How does a protein hold on to a surface that is part oily and part charged? On this target, a DUF3124 domain-containing protein from Flavobacteriaceae, two aromatic rings and a proline lie near acidic and basic side chains. A partner has to cover the rings without leaving charges buried and unpaired.

The target: MAKGQSYLSVYSEIYSITEHRTINLTVTVSLRNVSTLHNIYLFKANYYNTKGDLIRTYFDEPISLKPLETIEIVIDEKDDHGGSGANFVFDWALSNNDHEPFFEAVMISTSGQQGISFTTQGIKL

The starting binder, a nanobody: DVQLVESGGGLVQAGGSLGLSCAASGTISFVLRAGWYRQAPGKQREMVATSMLGGSTKYADSAKGRFTISRDNAKNTVYLQMNSLKPEDTAVYYCNYKAISSDDILRNYWGQGTQVTVSS

The predicted pose of the binder on its target:
């Protein structure tokens, strides 16, 4: 049995045009079991703002993800509490030596005529 | 087949202390969360303290500052040290593991409970 922790950078807003202007973003965070064979176990997801303060715990109950299962966390466009340097930290465990979980965020804005979209990928700590 | 067995319950006077322990029989591969719950007569079962893998702990408001949960992961054993006991703490105390046995399935396991009685 192995345990691990992963970090994921997130933008609830991003600077646009000047250092004095930001655009709010909808954030979709995906927590993925990339194994085709074995479960993984997630037991904490903490969201920190740009200053590193914990602002929300999305779950602190152990859950299992079956092979190729994804769970998602959505941060609404109006929720800019994370700022432009927001952070997720995930705690997870494996019962075997298969693939570690993959964490990804997609940030979007549909303000104006042309939208903005980009992704970030998690790293193991 | 996993069974949890609590020990350490009993009768104690208000202001006293008790230590509870919970041991697992059978094969547990991994305990993700261990906890203590209690149920007083006529009330619903409530969380007292939990300990997550990785060390974070959680306490009910009624227990904070008086009770301490700890784990011995090598023995798959969880403990609850209860200090400054009050008559309101009288209940059957149950241990709970959210854990994986040999079949790789995450399950809740419950003990049969141990009675704690605090006299005034």
């Amino acid at each position: 049995m192995a345990k691990g922790q992963s970090y994921l950078s997130v933008y609830s807003e991003i600077y646009s045009i000047t250092e004095h202007r930001t655009i709010n973003l909808t954030v979709t965070v995906s927590l993925r079991n990339v194994s085709t064979l074995h479960n993984i176990y997630l037991f904490k997801a903490n969201y920190y703002n740009t200053k590193g303060d914990l602002i929300r715990t999305y779950f602190d109950e152990p859950i299992s993800l079956k092979p190729l299962e994804t769970i998602e966390i959505v941060i609404d466009e109006k929720d800019d509490h994370g700022g432009s340097g927001a952070n997720f930290v995930f705690d997870w465990a494996l019962s075997n030596n298969d693939h570690e979980p993959f964490f990804e965020a997609v940030m979007i804005s549909t303000s104006g005529q042309q939208g903005i979209s980009f992704t970030t990928q998690g790293i193991k700590l | 087949d996993v069974q949890l067995v609590e020990s350490g319950g009993g009768l104690v006077q208000a202001g006293g202390s008790l230590g509870l322990s919970c041991a697992a029989s059978g094969t547990i591969s991994f305990v993700l969360r261990a906890g203590w719950y209690r149920q007083a007569p006529g009330k619903q079962r409530e969380m007292v303290a939990t300990s997550m893998l990785g060390g974070s702990t959680k306490y009910a408001d009624s227990a904070k500052g008086r009770f301490t949960i700890s784990r011995d992961n090598a023995k798959n054993t969880v403990y609850l040290q209860m200090n400054s006991l009050k008559p309101e703490d009288t209940a059957v105390y149950y241990c709970n593991y959210k854990a994986i046995s040999s079949d790789d399935i995450l399950r809740n396991y419950w003990g049969q409970g141990t009675q704690v009685t605090v006299s005034s």

Every structure and binding effect described here is a computed prediction, not a measurement. Numbering is sequential along each chain and follows no antibody scheme. Each candidate makes changes to the incumbent, the best binder so far.

## Candidate 1

The binder's L32 (CDR1), M52 (CDR2) and I100 (CDR3) together cover the target's M1, Y41, F43, D60 and P62. Is predicted binding better after L32S+M52H+I100E, or not?

It is far worse, and no reliable pose emerges. Making three oily side chains polar probably undermines the packing, though their shares cannot be separated.

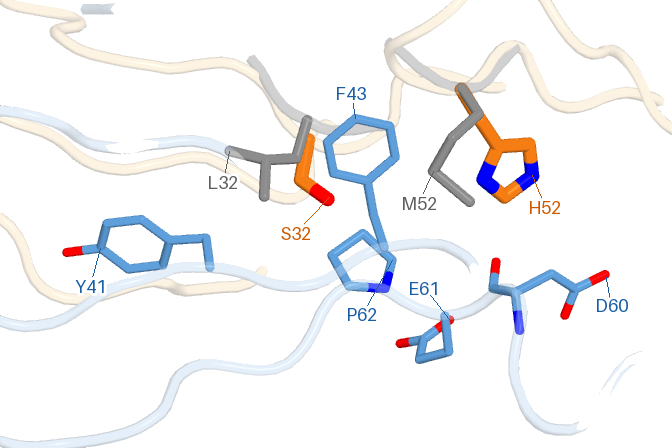
M52H and L32S, overlaid on the earlier pose near Y41, F43 and P62, with old side chains gray, new ones orange and target residues blue. The close-ups each come from a single predicted structure, whose polar contacts are dashed; a bond that most other predictions lack is treated as absent in the text.

## Candidate 2

The binder's R33 (CDR1) and K98 (CDR3) form salt bridges with target E61, while L53 (CDR2) rests on target K3 and F43. Is modelled binding worse or better with R33G+L53V+K98D?

Worse, and the placement is uncertain. A plausible reason is that E61 loses both positive partners and faces an acid instead.

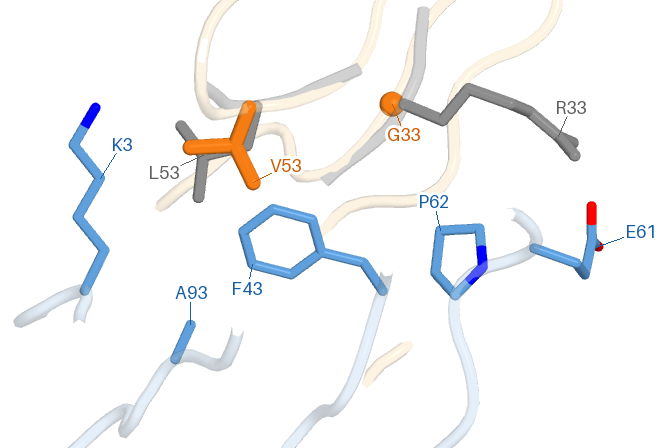
L53V and R33G, overlaid on the earlier pose near target K3, F43 and E61.

## Candidate 3

I105, in the binder's CDR3, has no lasting contact with the target. Does I105E improve predicted binding?

Yes, and this becomes the incumbent. The glutamate only grazes target N39 and Y41, so contacts explain little. Perhaps the loop benefits from shedding a large oily group.

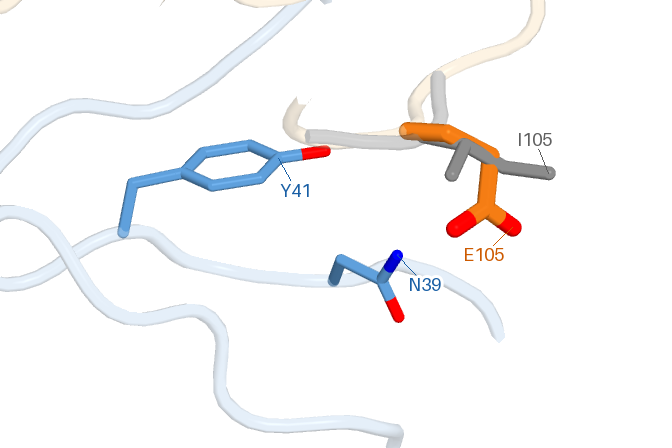
I105E beside target N39 and Y41.

## Candidate 4

The binder's F30 (CDR1) lies against target M1, K3 and A93, and L106 (CDR3) against Y41, P62 and I63. Is F30I+L106V a predicted upgrade?

No, a large downgrade, without a trustworthy pose. Both replacements are still hydrophobic but smaller and branched near the backbone, so shape may matter at either site.

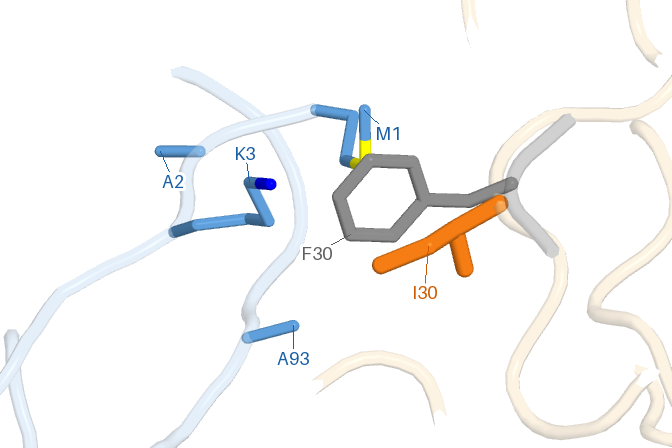
F30I near target M1, A2, K3 and A93.

## Candidate 5

In the binder's CDR2, L53 touches target K3 and F43, S56 brushes K44, and K58 pairs with D60. If L53W+S56F+K58N were built, would it be expected to outbind the incumbent?

Probably not; they would be about even, so the incumbent stays. W53 adds target A2 and A93 to its contacts, F56 hardly engages, and N58 gives up the salt bridge. Gains and losses may cancel.

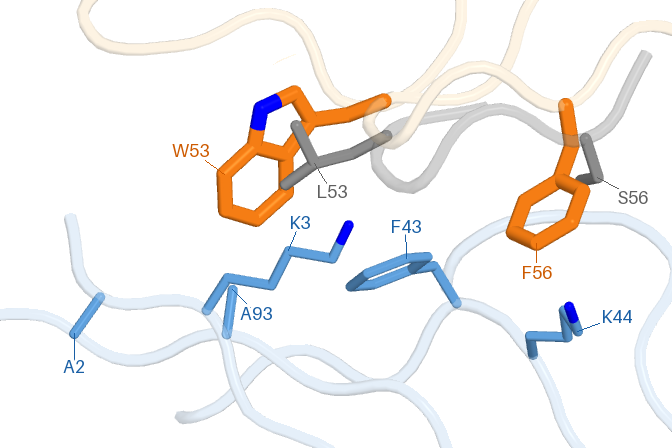
L53W and S56F near target K3, F43, K44 and A93.

## Candidate 6

The binder's R33 pairs with target E61 and touches P62, G54 (CDR2) skims K3, and I100 sits on Y41. Is R33K+G54E+I100T likely to harm binding?

No, it is predicted to help, and all three changes carry forward. K33 and T100 keep their predecessors' contacts. E54 lies on target F43 and forms a salt bridge with K44, which may drive the gain despite the like charge of target D91 nearby.

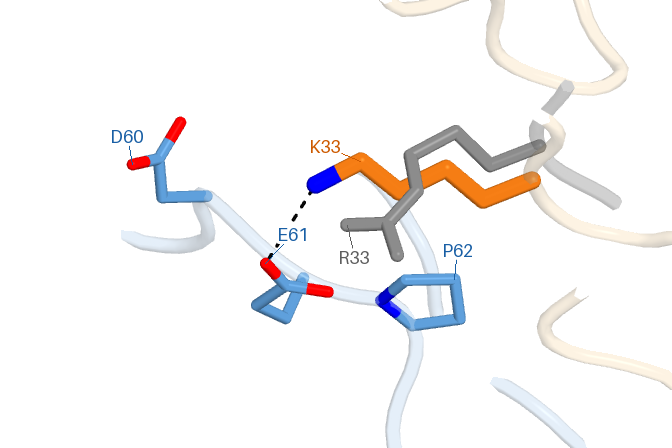
R33K beside target D60, E61 and P62.

## Candidate 7

The binder's L32 spans target Y41, F43 and P62. Is computed binding better after L32V, or not?

Not better, but worse. Valine keeps F43 and P62 and lets go of Y41, suggesting that it is too short for this spot.

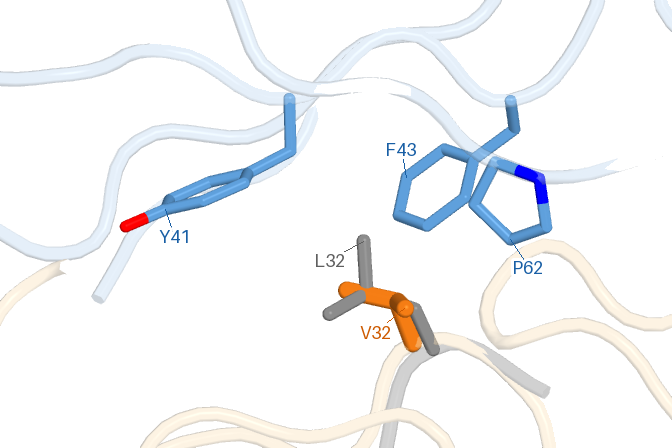
L32V beside target Y41, F43 and P62.

## Candidate 8

With L32 still across that patch, the binder's K98 pairs with target E61 and leans on P62. Is predicted binding worse or better with L32W+K98Y?

Much worse, with no dependable pose. Tryptophan may crowd the patch, and tyrosine cannot supply lysine's charge; either could be responsible.

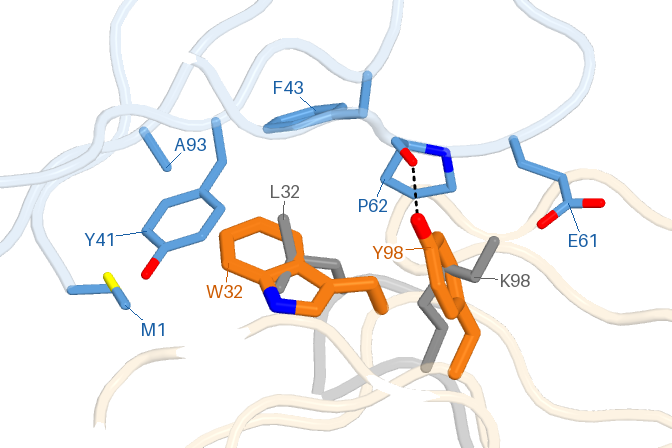
L32W and K98Y near target Y41, F43, E61 and P62.

## Candidate 9

The binder's M52 now touches target E61 and P62, and T100 touches Y41. Does M52L+T100I improve modelled binding?

Yes, giving a new incumbent. L52 settles against target F43, K44 and D60, the restored I100 stays on Y41, and binder K33 gains a hydrogen bond to the D60 backbone. Leucine may fit more snugly, or isoleucine may cover the ring better.

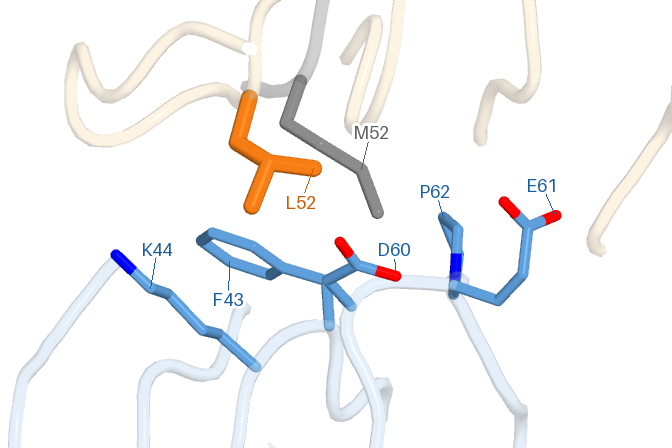
M52L near target F43, K44, D60, E61 and P62.

## Candidate 10

In the binder's CDR1, S29 touches target M1, and F30 covers M1, A2 and A93. Is S29I+F30G an upgrade in predicted binding?

Yes, and both changes are kept. I29 meets target S95 and G30 barely reaches M1, while binder L53 picks up M1 and L32 leaves F43. Glycine may let the loop settle differently. Since the ring is dispensable here, L106V looks more suspect in candidate 4.

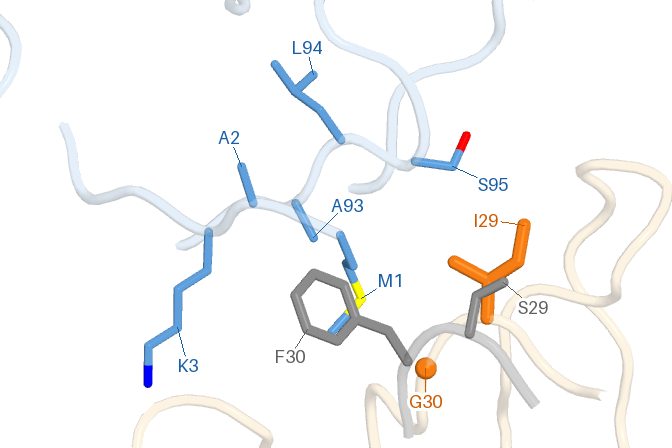
F30G and S29I near target M1, A2, A93 and S95.

## Candidate 11

The binder's L106 nestles against target Y41, P62, I63 and S64. Would L106F, if built, be expected to bind better than the incumbent?

Probably not; it would fall short. Phenylalanine keeps Y41 and P62 but loses I63 and S64. A flat ring apparently fits less well than leucine's forked tip.

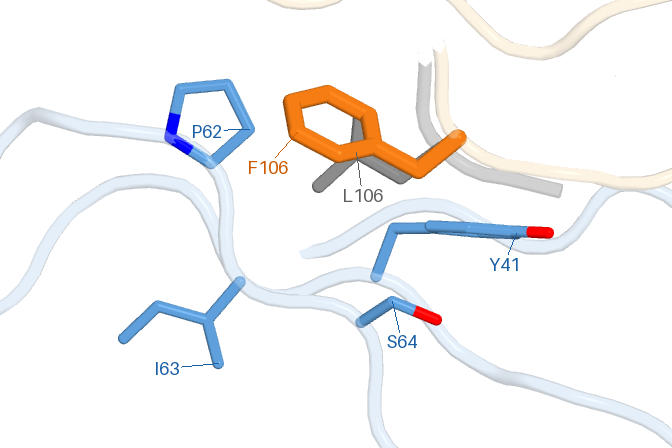
L106F beside target Y41, P62, I63 and S64.

## Candidate 12

The binder's E105 lightly touches target N39 and Y41. Is E105A likely to harm binding?

No, it is predicted to be neutral, and E105 stays. Alanine makes a backbone hydrogen bond with Y41. The earlier gain here probably owed more to removing isoleucine than to adding charge.

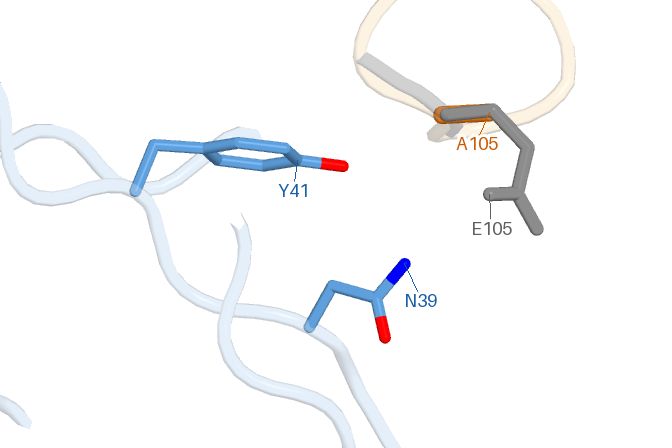
E105A beside target N39 and Y41.

## Candidate 13

The binder's L52 contacts target F43, K44 and D60, while L106 reaches from Y41 and P62 to I63 and S64. Is predicted binding better after L52A+L106Y, or not?

It is far worse. A52 holds no stable contact, and Y106, like phenylalanine, misses I63 and S64. Both losses probably contribute.

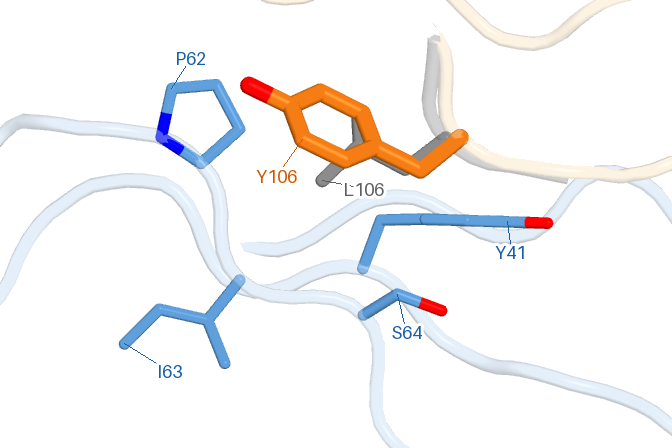
L106Y beside target Y41, P62, I63 and S64.

## Candidate 14

The binder's G30 grazes target M1, E54 pairs with K44 beside F43 and D91, and I100 touches M1, Y41 and S95. Is computed binding worse or better with G30R+E54G+I100V?

Far worse. R30 hydrogen-bonds to the target's A2 backbone, but G54 forfeits the salt bridge, V100 keeps only Y41, and binder I29 leaves S95. The lost charge pair is a plausible cause, though arginine could also disturb CDR1.

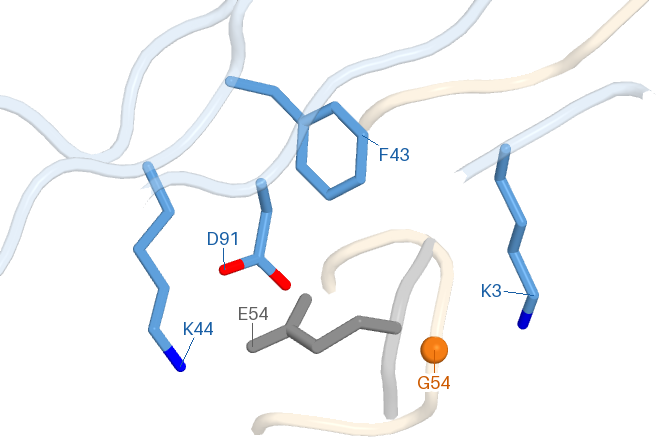
E54G near target K3, F43, K44 and D91.

## Candidate 15

The binder's L32 and L106 both press on target Y41 and P62. Does L32M+L106A improve predicted binding?

No, it weakens it greatly. M32 adds target M1 and F43, but A106 retains only a faint touch on Y41, and binder L52 slips off F43 and K44. The space left at 106 probably outweighs methionine's reach.

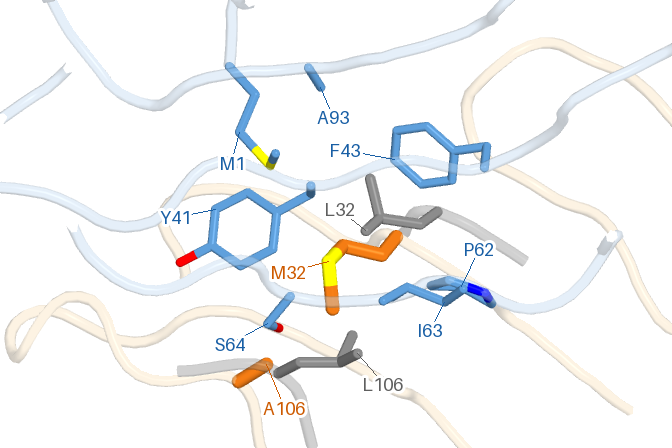
L32M and L106A near target Y41, F43, P62 and I63.

## Candidate 16

The binder's I100 rests on target M1, Y41 and S95. Is I100V alone a predicted upgrade?

No, more of a sidegrade, so I100 stays. Valine loses S95 but keeps M1 and Y41, which seems sufficient. This points to the other two changes as the main trouble in candidate 14.

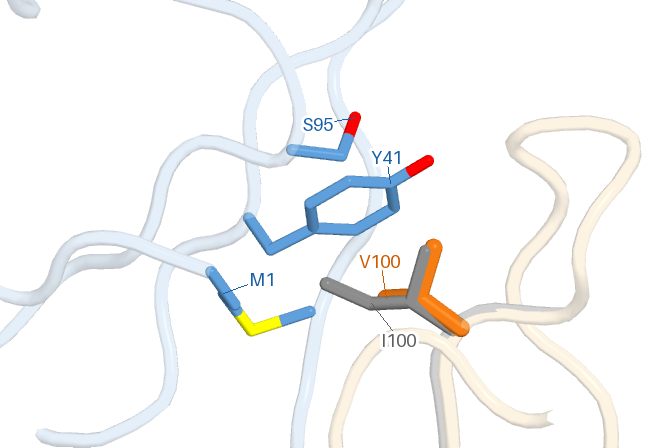
I100V beside target M1, Y41 and S95.

## What the target wants

The best design is candidate 10, which differs from the start by S29I+F30G+R33K+M52L+G54E+I105E. Its modelled interface is confident and its predicted binding far better.

Its sequence: DVQLVESGGGLVQAGGSLGLSCAASGTIIGVLKAGWYRQAPGKQREMVATSLLEGSTKYADSAKGRFTISRDNAKNTVYLQMNSLKPEDTAVYYCNYKAISSDDELRNYWGQGTQVTVSS

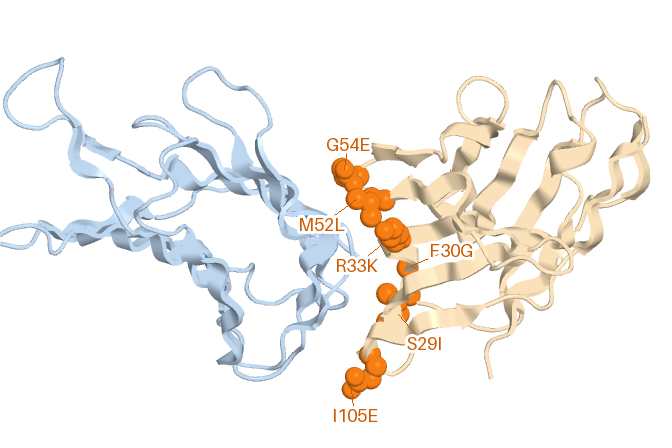
The final complex, with the target pale blue, the binder pale orange and changed side chains as orange spheres.

The predictions favor medium-sized hydrophobic side chains over the target's Y41, F43 and P62: leucine at binder positions 32, 52 and 106, and isoleucine or valine at 100. The evidence is clearest at 32 and 106, where single changes worsen predicted binding.

Around that core, they favor complementary charges: binder K33 and K98 facing target E61, and E54 facing K44, although none was tested alone. Binder D104, never changed, hydrogen-bonds to target N39, Y41, S95 and N96. The pair I29 and G30 suits CDR1, position 105 prefers glutamate or alanine to isoleucine, and 53, 56 and 58 appear more forgiving.

The predictions argue against shrinking the core leucines, swapping them for aromatic or polar residues, or removing the charges that face the target's E61 and K44.